The target is a bacterial DUF5678 domain-containing protein, possibly a single domain of it.

Target sequence: MDKDDLWIVEHFSELVTKHAGKYVAVVNETLVAVGNSGKEVEAKARELEPNKMPSVLRVPREQDMACLL

Starting nanobody (VHH), numbered sequentially along the chain: QVQLVESGGGVVQAGGSLRLSCAASGSDFSTQLMAWYRQAPGNVRRLVAAILPRSGRTNYEDSVRGRFTISRDNAENTVSLQMNSLKPEDTAIYYCNVLQVVRGELRPSDSWGQGTQVTVSS

The predicted pose of the binder on its target:
Amino acid sequence: MDKDDLWIVEHFSELVTKHAGKYVAVVNETLVAVGNSGKEVEAKARELEPNKMPSVLRVPREQDMACLL
Amino acid sequence: QVQLVESGGGVVQAGGSLRLSCAASGSDFSTQLMAWYRQAPGNVRRLVAAILPRSGRTNYEDSVRGRFTISRDNAENTVSLQMNSLKPEDTAIYYCNVLQVVRGELRPSDSWGQGTQVTVSS
């Protein structure tokens, strides 16, 4: 498992609590962007680390978790 | 690569109980978000329960909340599903899986086991 994807899994509860319905980007095990589209947060993360592929997640809302999680 | 083996299914009367087990092999079980899914005849696989790797916090589909309990044993690399107060609509093939981030979505891996059949008679 990619370390940034692992970070997302381990912090998933906090992401849902703080950023429900938003996109997040993680690079170097750090949340570096939150926004309204995957392209937006990827672009912000690449500005900080141009040579690394960020892990991007669309954070579900609590009501979505029973259908997906 | 993870391999998953489900067991513990069977035929039970409504109101009865079963305990399912999932043996996971491969790397890093203790860091994996584990889940149980079920597939009723003619339907898609749907999430039943999930358990977080660090906190052990659990999530359940509304129809099973209060009746089913997911648990994990990181020393034995197993995840279990205790099913109480079973109903005919719980009849399905039950699968365990790991949830991963894929293309911006949290989704089950493509590595499904054979599943274990649960049949609840009225």
């Amino acid at each position: 498992m990619d370390k940034d994807d692992l970070w997302i899994v381990e912090h998933f509860s906090e992401l849902v609590t703080k950023h429900a319905g938003k996109y997040v980007a993680v690079v170097n095990e750090t949340l570096v962007a939150v926004g309204n589209s995957g392209k937006e947060v990827e672009a912000k993360a690449r500005e900080l680390e141009p040579n690394k592929m960020p892990s991007v997640l669309r954070v579900p809302r609590e009501q979505d978790m029973a259908c997906l999680l | 690569q993870v391999q998953l083996v489900e067991s513990g299914g069977g035929v039970v009367q409504a109101g009865g109980s079963l305990r399912l087990s999932c043996a996971a092999s491969g790397s890093d079980f203790s860091t994996q978000l584990m889940a149980w899914y079920r597939q009723a005849p003619g339907n898609v696989r749907r999430l039943v329960a999930a358990i977080l790797p660090r906190s052990g916090r659990t999530n359940y589909e509304d129809s099973v909340r209060g009746r089913f309990t997911i648990s994990r044993d990181n020393a034995e690399n197993t995840v279990s599903l205790q099913m109480n107060s079973l109903k005919p609509e719980d009849t399905a093939i039950y699968y365990c899986n790991v949830l991963q981030v894929v293309r911006g979505e949290l989704r089950p891996s493509d590595s499904w086991g054979q599943g274990t059949q649960v049949t609840v008679s009225s």

All structures and outcomes here come from computational prediction, and no binding has been measured.

## Candidate 1: L106Q

Binding is evaluated for L106Q in the binder's CDR3, and the change is predicted to hurt it. Glutamine puts a polar amide in place of a hydrophobic side chain. Neither version docks reliably, so contacts cannot explain the decline, and the starting design remains the baseline.

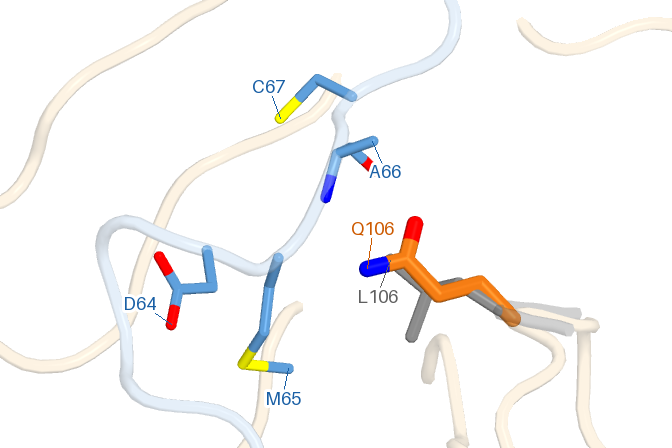
L106Q near target Asp64, Met65, Ala66 and Cys67, with the old binder overlaid on the new model; in close-ups the old side chain is gray, the new one orange and target residues blue. These views use one predicted model apiece and draw its polar contacts as dashes; the text goes by what most predictions agree on, which may be fewer bonds.

## Candidate 2: R57S

If R57S is engineered into CDR2, the target is expected to find the binder an essentially unchanged partner. Serine removes a long, positively charged side chain, but the binder's placement is uncertain with either residue. The baseline stays.

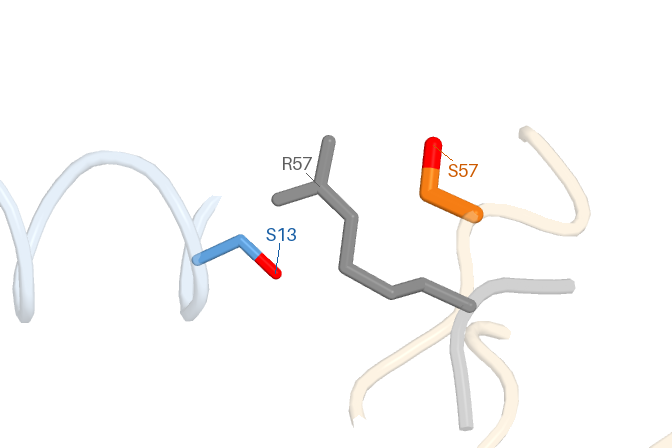
R57S beside target Ser13.

## Candidate 3: R57V

Compared with the baseline, R57V computes as flat for binding. A branched hydrophobic residue at this CDR2 position does no more than serine to settle the binder on the target, and it is not kept.

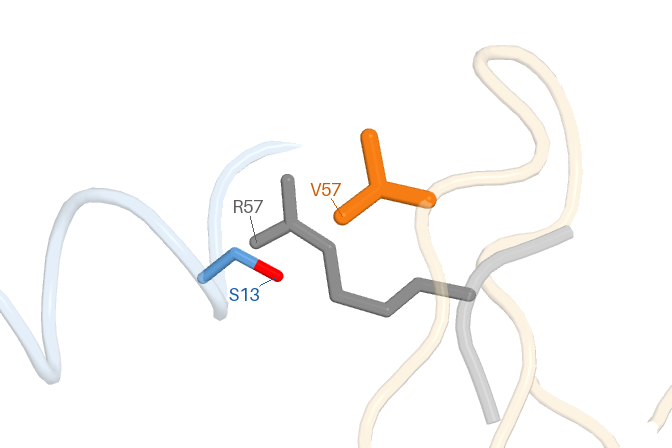
R57V beside target Ser13.

## Candidate 4: N59V

N59V, also in CDR2, is predicted neither to help nor to hurt binding. Exchanging the amide for a small nonpolar group still yields no dependable complex, so Asn59 stays.

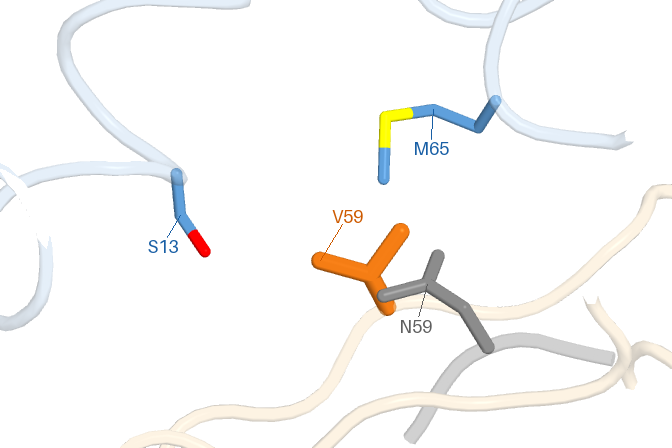
N59V near target Ser13 and Met65.

## Candidate 5: T31R and N59Y

With T31R in CDR1 and N59Y in CDR2, the target is predicted to find the binder a far tighter partner. A well-defined complex now appears. Binder Arg31 lies against Leu6 and Glu10 on a target helix and forms a salt bridge with Glu10, while binder Tyr59 rests on Met65 in another helix.

Both pairings make chemical sense: arginine offers a long aliphatic stem and a charge opposite to glutamate's, and an aromatic ring suits methionine's flexible thioether. Because the changes arrive together, neither can be credited alone. Both enter the new baseline.

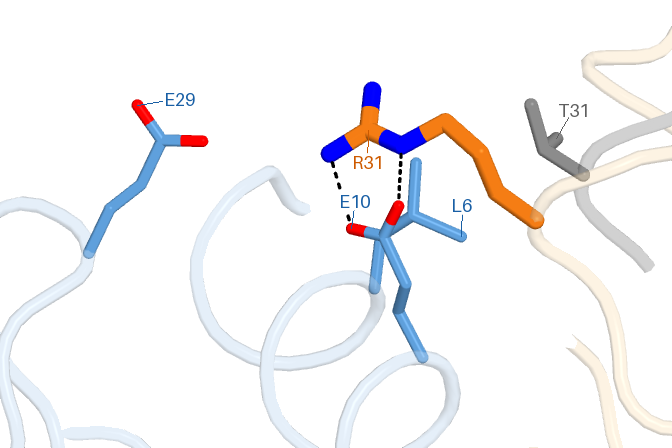
T31R with target Leu6, Glu10 and Glu29.

## Candidate 6: L52F

Against the new baseline, L52F in CDR2 computes as negative for binding. Leu52 touches target Phe12 and Ser13, and phenylalanine keeps these contacts while also reaching Met65. Elsewhere, binder Leu47 and Leu106 both lose target Leu69, with Leu106 moving to Leu68. The larger ring may crowd this part of the interface despite its added reach. It is not kept.

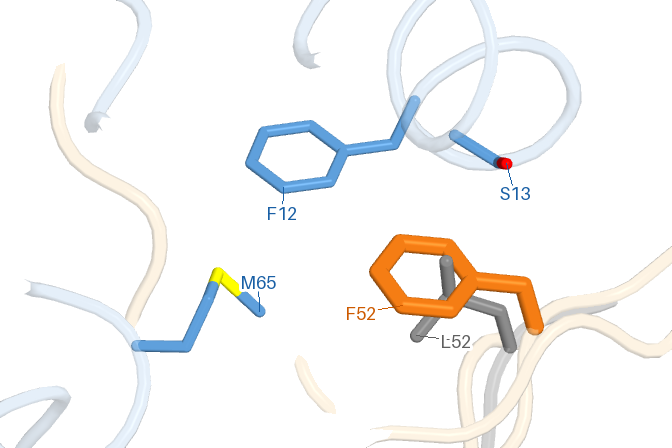
L52F with target Phe12, Ser13 and Met65.

## Candidate 7: R54T

Evaluation of R54T in CDR2 predicts that it hurts binding. Arg54 lies against target Glu10 and donates a hydrogen bond to His11, whereas the shorter threonine keeps only the Glu10 contact. Binder Leu47 and Leu106 also let go of target Leu69, which binder Pro108 picks up. Losing the hydrogen bond and a positive charge beside an acidic residue plausibly accounts for the decline. Arg54 stays.

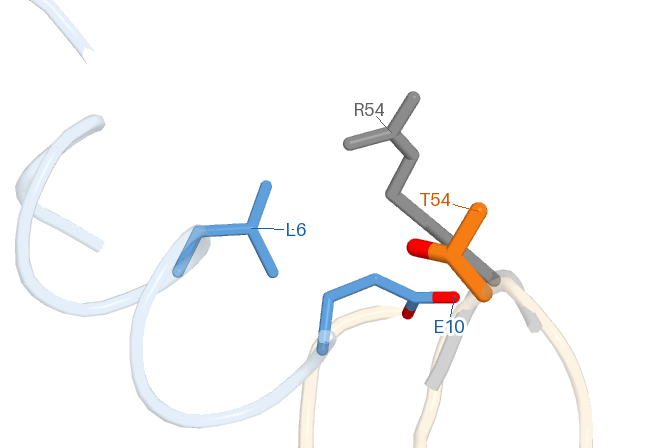
R54T near target Leu6 and Glu10, with the old binder overlaid on the new model.

## Candidate 8: S55H

If S55H is built into CDR2, the modelled affinity remains about the same. Ser55 only grazes target Ser13, and histidine makes no persistent contact with the target. Binder Leu106 loses target Leu69 without evident cost. Position 55 appears to contribute little in this baseline, which is retained.

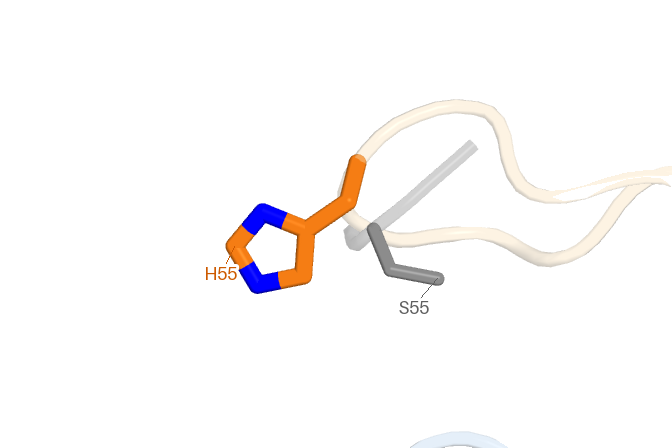
S55H, with the old binder overlaid on the new model and no target residue close enough to be drawn.

## Candidate 9: V101P

Relative to the baseline, V101P in CDR3 computes as positive for binding. Proline sits against the same helical target residues as valine, Asp5 and Ile8. Further away, binder Leu47 and Leu106 shift from target Leu69 to Leu68.

The local contacts do not explain the gain. One possibility is that proline, whose ring restricts the backbone, holds CDR3 in a suitable shape while preserving a nonpolar surface for Ile8. The change is carried forward.

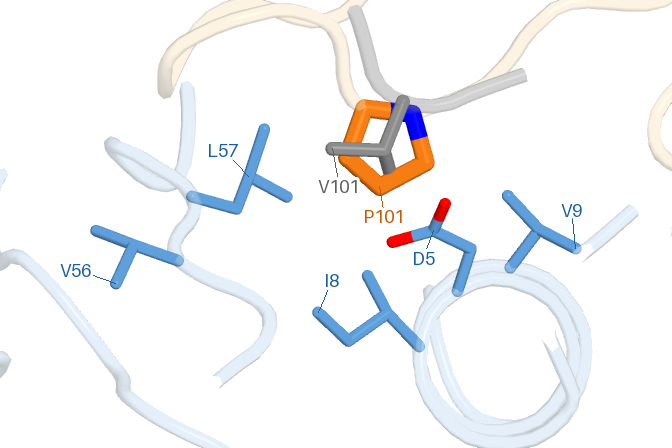
V101P with target Asp5, Ile8, Val9, Val56 and Leu57.

## Candidate 10: L52A

Binding is assessed for L52A in CDR2, which is predicted to help. Alanine gives up leucine's contact with target Phe12 and only brushes Ser13, but its neighbors gain. Binder Ser55 now hydrogen-bonds to Ser13, Arg57 settles against the same residue, and Tyr59 reaches Phe12.

Together with the decline for phenylalanine, this suggests that bulk at position 52 holds CDR2 away from the target helix and that a small residue lets the loop seat more closely. Ala52 joins the baseline.

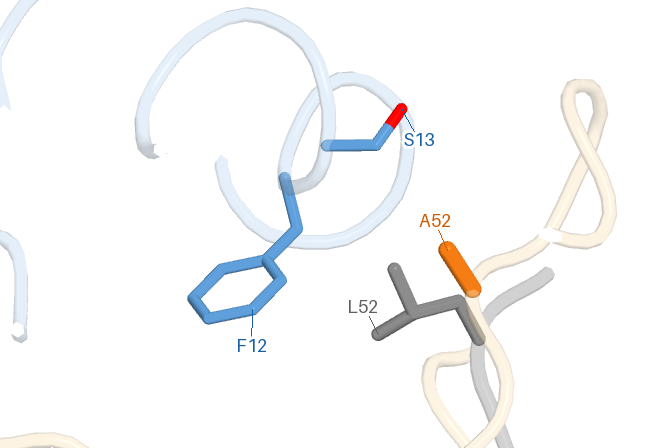
L52A with target Phe12 and Ser13.

## Candidate 11: L106D

If L106D is introduced into CDR3, the target is predicted to find the binder a far looser partner. Leu106 nestles against target Phe12 and Leu68, and with aspartate the binder no longer has a reliable placement. A carboxylate among these nonpolar residues would shed water without finding a compensating charge, a likely reason for the loss. Leu106 is retained.

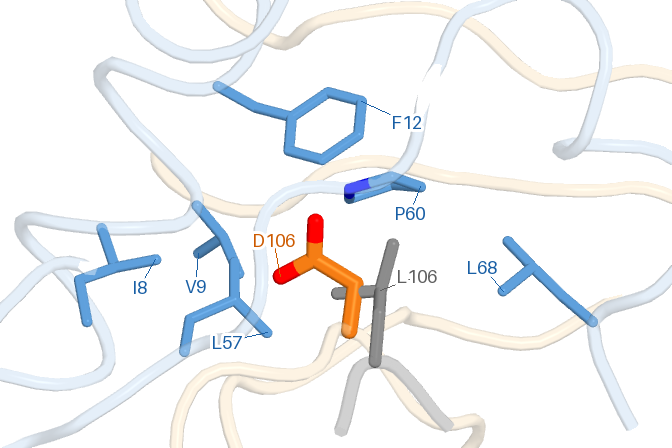
L106D, overlaid on the baseline complex, with target Ile8, Val9, Phe12, Leu57, Pro60 and Leu68.

## Candidate 12: R107K

The computed outcome for R107K in CDR3 is flat for binding. Arginine and lysine each make only glancing contact with target Leu69. The exchange preserves the charge at a seemingly peripheral position, and the baseline stands.

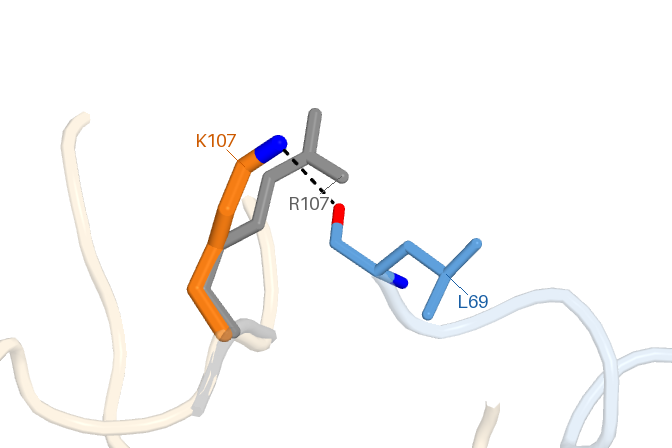
R107K beside target Leu69.

## Candidate 13: L106H

L106H in CDR3 is predicted to hurt binding severely. The defined complex again disappears, and with it leucine's contacts with target Phe12 and Leu68. Histidine is mostly uncharged at neutral pH, so negative charge is unlikely to be the whole problem at this site. Glutamine, aspartate and histidine all fare worse than leucine, consistent with a need for a nonpolar side chain of suitable shape. The change is dropped.

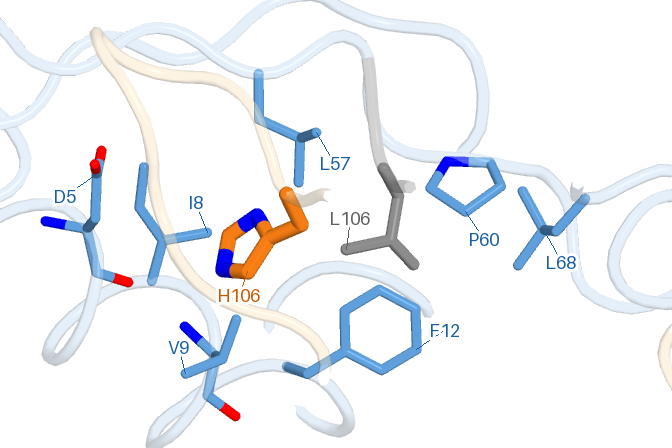
L106H, overlaid on the baseline complex, with target Asp5, Ile8, Val9, Phe12, Leu57, Pro60 and Leu68.

## Candidate 14: Q100K

With Q100K in CDR3, the target is expected to find the binder a roughly unchanged partner. Glutamine and lysine both lie against target Met1, probably through their methylene groups, and the added charge gains no new partner. Gln100 stays.

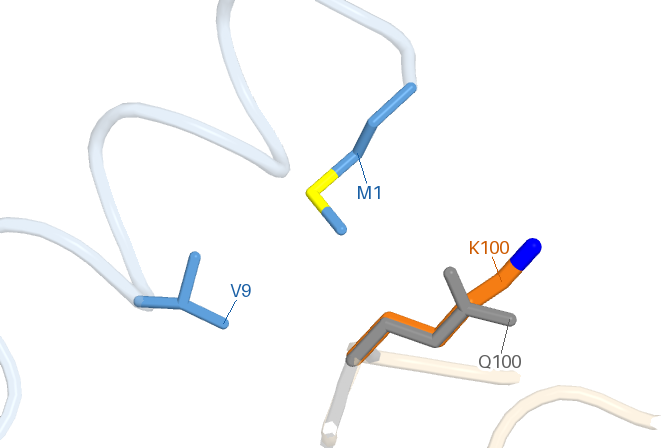
Q100K with target Met1 and Val9.

## Candidate 15: Q32H and Y59N

Compared with the baseline, Q32H in CDR1 together with Y59N in CDR2 computes as strongly negative for binding. Gln32 lightly touches target Met1, Leu6 and Val9, while histidine sits more firmly on Met1 and Leu6. Tyr59 spans target Phe12, Glu62 and Met65; asparagine keeps Met65 and hydrogen-bonds to the Glu62 backbone but loses Phe12. Binder Arg57 trades its Ser13 contact for a hydrogen bond to target Thr17, and binder Leu106 gains target Leu57.

The new hydrogen bonds do not rescue the design. Removal of the aromatic ring is a plausible cause, although its effect cannot be separated from that of His32. Neither change is kept.

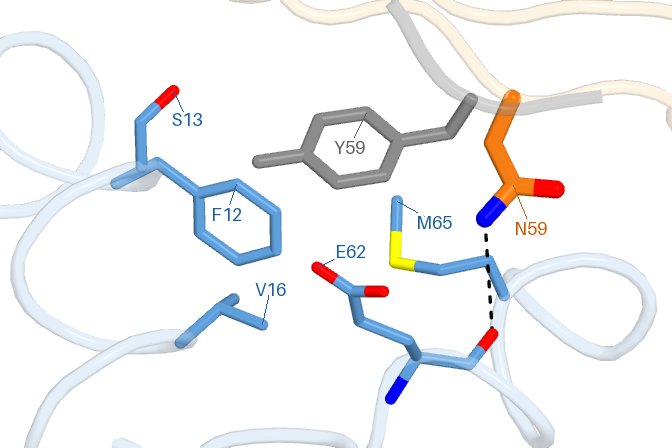
Y59N with target Phe12, Ser13, Val16, Glu62 and Met65.

## Candidate 16: Y59F

Binding is evaluated for Y59F in CDR2, which is predicted to make little difference. Phenylalanine covers target Phe12, Glu62 and Met65 as tyrosine does. Nearby, binder Ser55 loses its hydrogen bond to Ser13, while Arg57 gains hydrogen bonds to the Ser13 backbone and to Thr17. The tyrosine hydroxyl thus appears dispensable when the ring remains. The baseline keeps Tyr59.

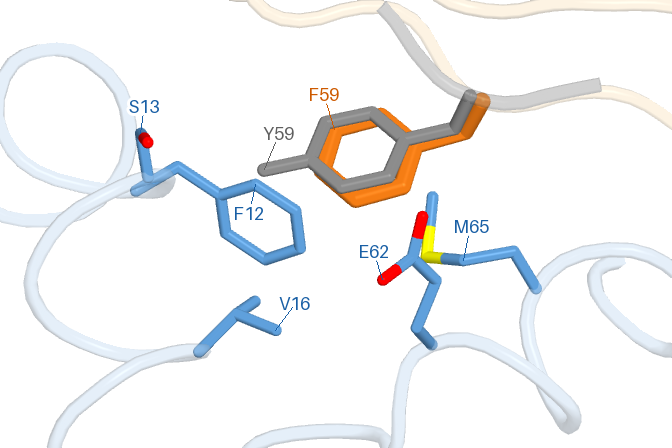
Y59F with target Phe12, Ser13, Val16, Glu62 and Met65.

## Candidate 17: G104D

If G104D is engineered into CDR3, the predicted affinity stays about level. Gly104 forms a backbone-to-backbone hydrogen bond with Arg58 on a target strand. Aspartate preserves this bond, which needs no side chain, and adds contact with Val56.

The binder also shifts on the target. Its Leu33, Arg46 and Leu47 gain target Val9, Ala66 and Phe12, respectively, while Arg31 loses Glu10, salt bridge included, and Ser55 loses its hydrogen bond to Ser13. The gains and losses may offset each other, and Gly104 stays.

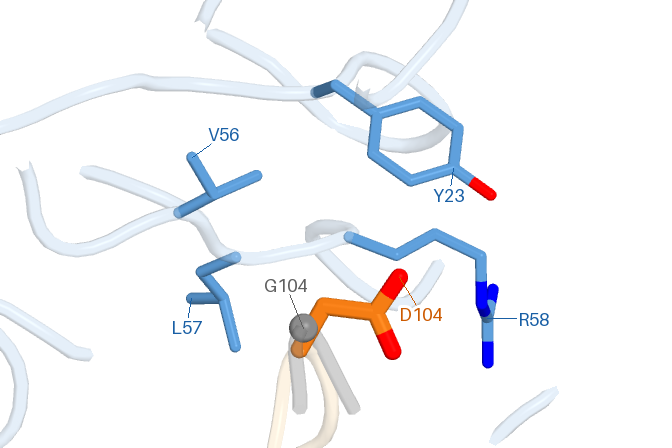
G104D with target Tyr23, Val56, Leu57 and Arg58.

## Candidate 18: Y59T

Against the baseline, Y59T in CDR2 computes as negative for binding. Threonine keeps target Met65 but does not reach Phe12 or Glu62. This single change, set beside the neutral result for phenylalanine, supports the inference that a broad aromatic ring is valuable for bridging the target helices here. Tyr59 is retained.

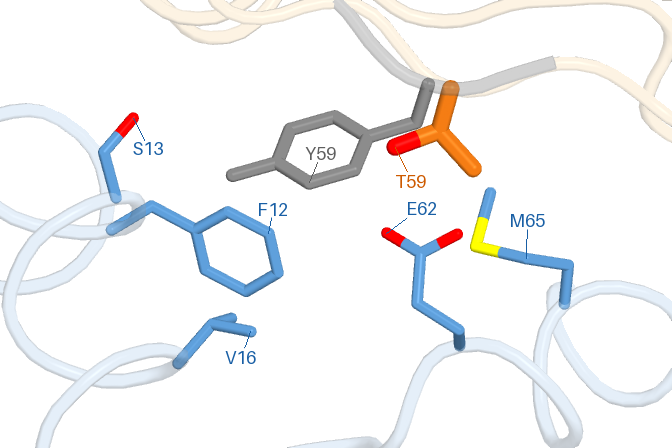
Y59T with target Phe12, Ser13, Val16, Glu62 and Met65.

## Final design and target preferences

The best design is candidate 10, which carries T31R, L52A, N59Y and V101P. It is predicted to bind far better than the starting nanobody, with a confidently modelled interface.

Final sequence: QVQLVESGGGVVQAGGSLRLSCAASGSDFSRQLMAWYRQAPGNVRRLVAAIAPRSGRTYYEDSVRGRFTISRDNAENTVSLQMNSLKPEDTAIYYCNVLQPVRGELRPSDSWGQGTQVTVSS

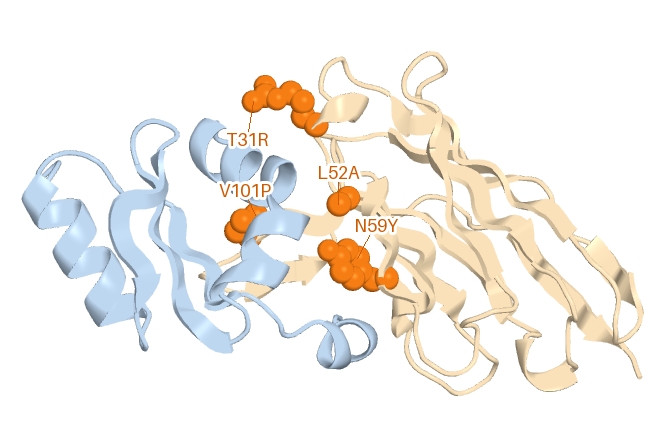
The final complex, with the target in pale blue, the binder in pale orange and side chains that differ from the start as orange spheres.

The predictions favor nonpolar coverage of target Phe12, Met65 and Leu68. Binder position 106 is best served, among the residues tried, by leucine against Phe12 and Leu68. Position 59 favors an aromatic ring, tyrosine or phenylalanine, across Phe12, Glu62 and Met65. Binder Leu33 on Phe12, Leu47 on Met65, and Tyr37 and Pro108 on Leu69 extend this surface, although these positions are not varied.

Along the target helix running from Asp5 to Ser13, the predictions favor proline at binder position 101, against Asp5 and Ile8, and a small residue at position 52, which appears to let CDR2 close on Phe12 and Ser13. Arginine is preferred to threonine at position 54, beside Glu10. Arg31 forms a salt bridge with Glu10, though its separate contribution is unresolved and a shifted complex fares about as well without that bridge. The final model also pairs binder Arg57 with target Glu62, and engages target Arg58 through a salt bridge from Glu105 and the backbone of Gly104.

Binder positions 55, 100, 104 and 107 tolerate the substitutions tried, without predicted benefit. The predictions argue against polar or charged residues at 106, small side chains at 59, bulk at 52 and loss of the long, basic side chain at 54.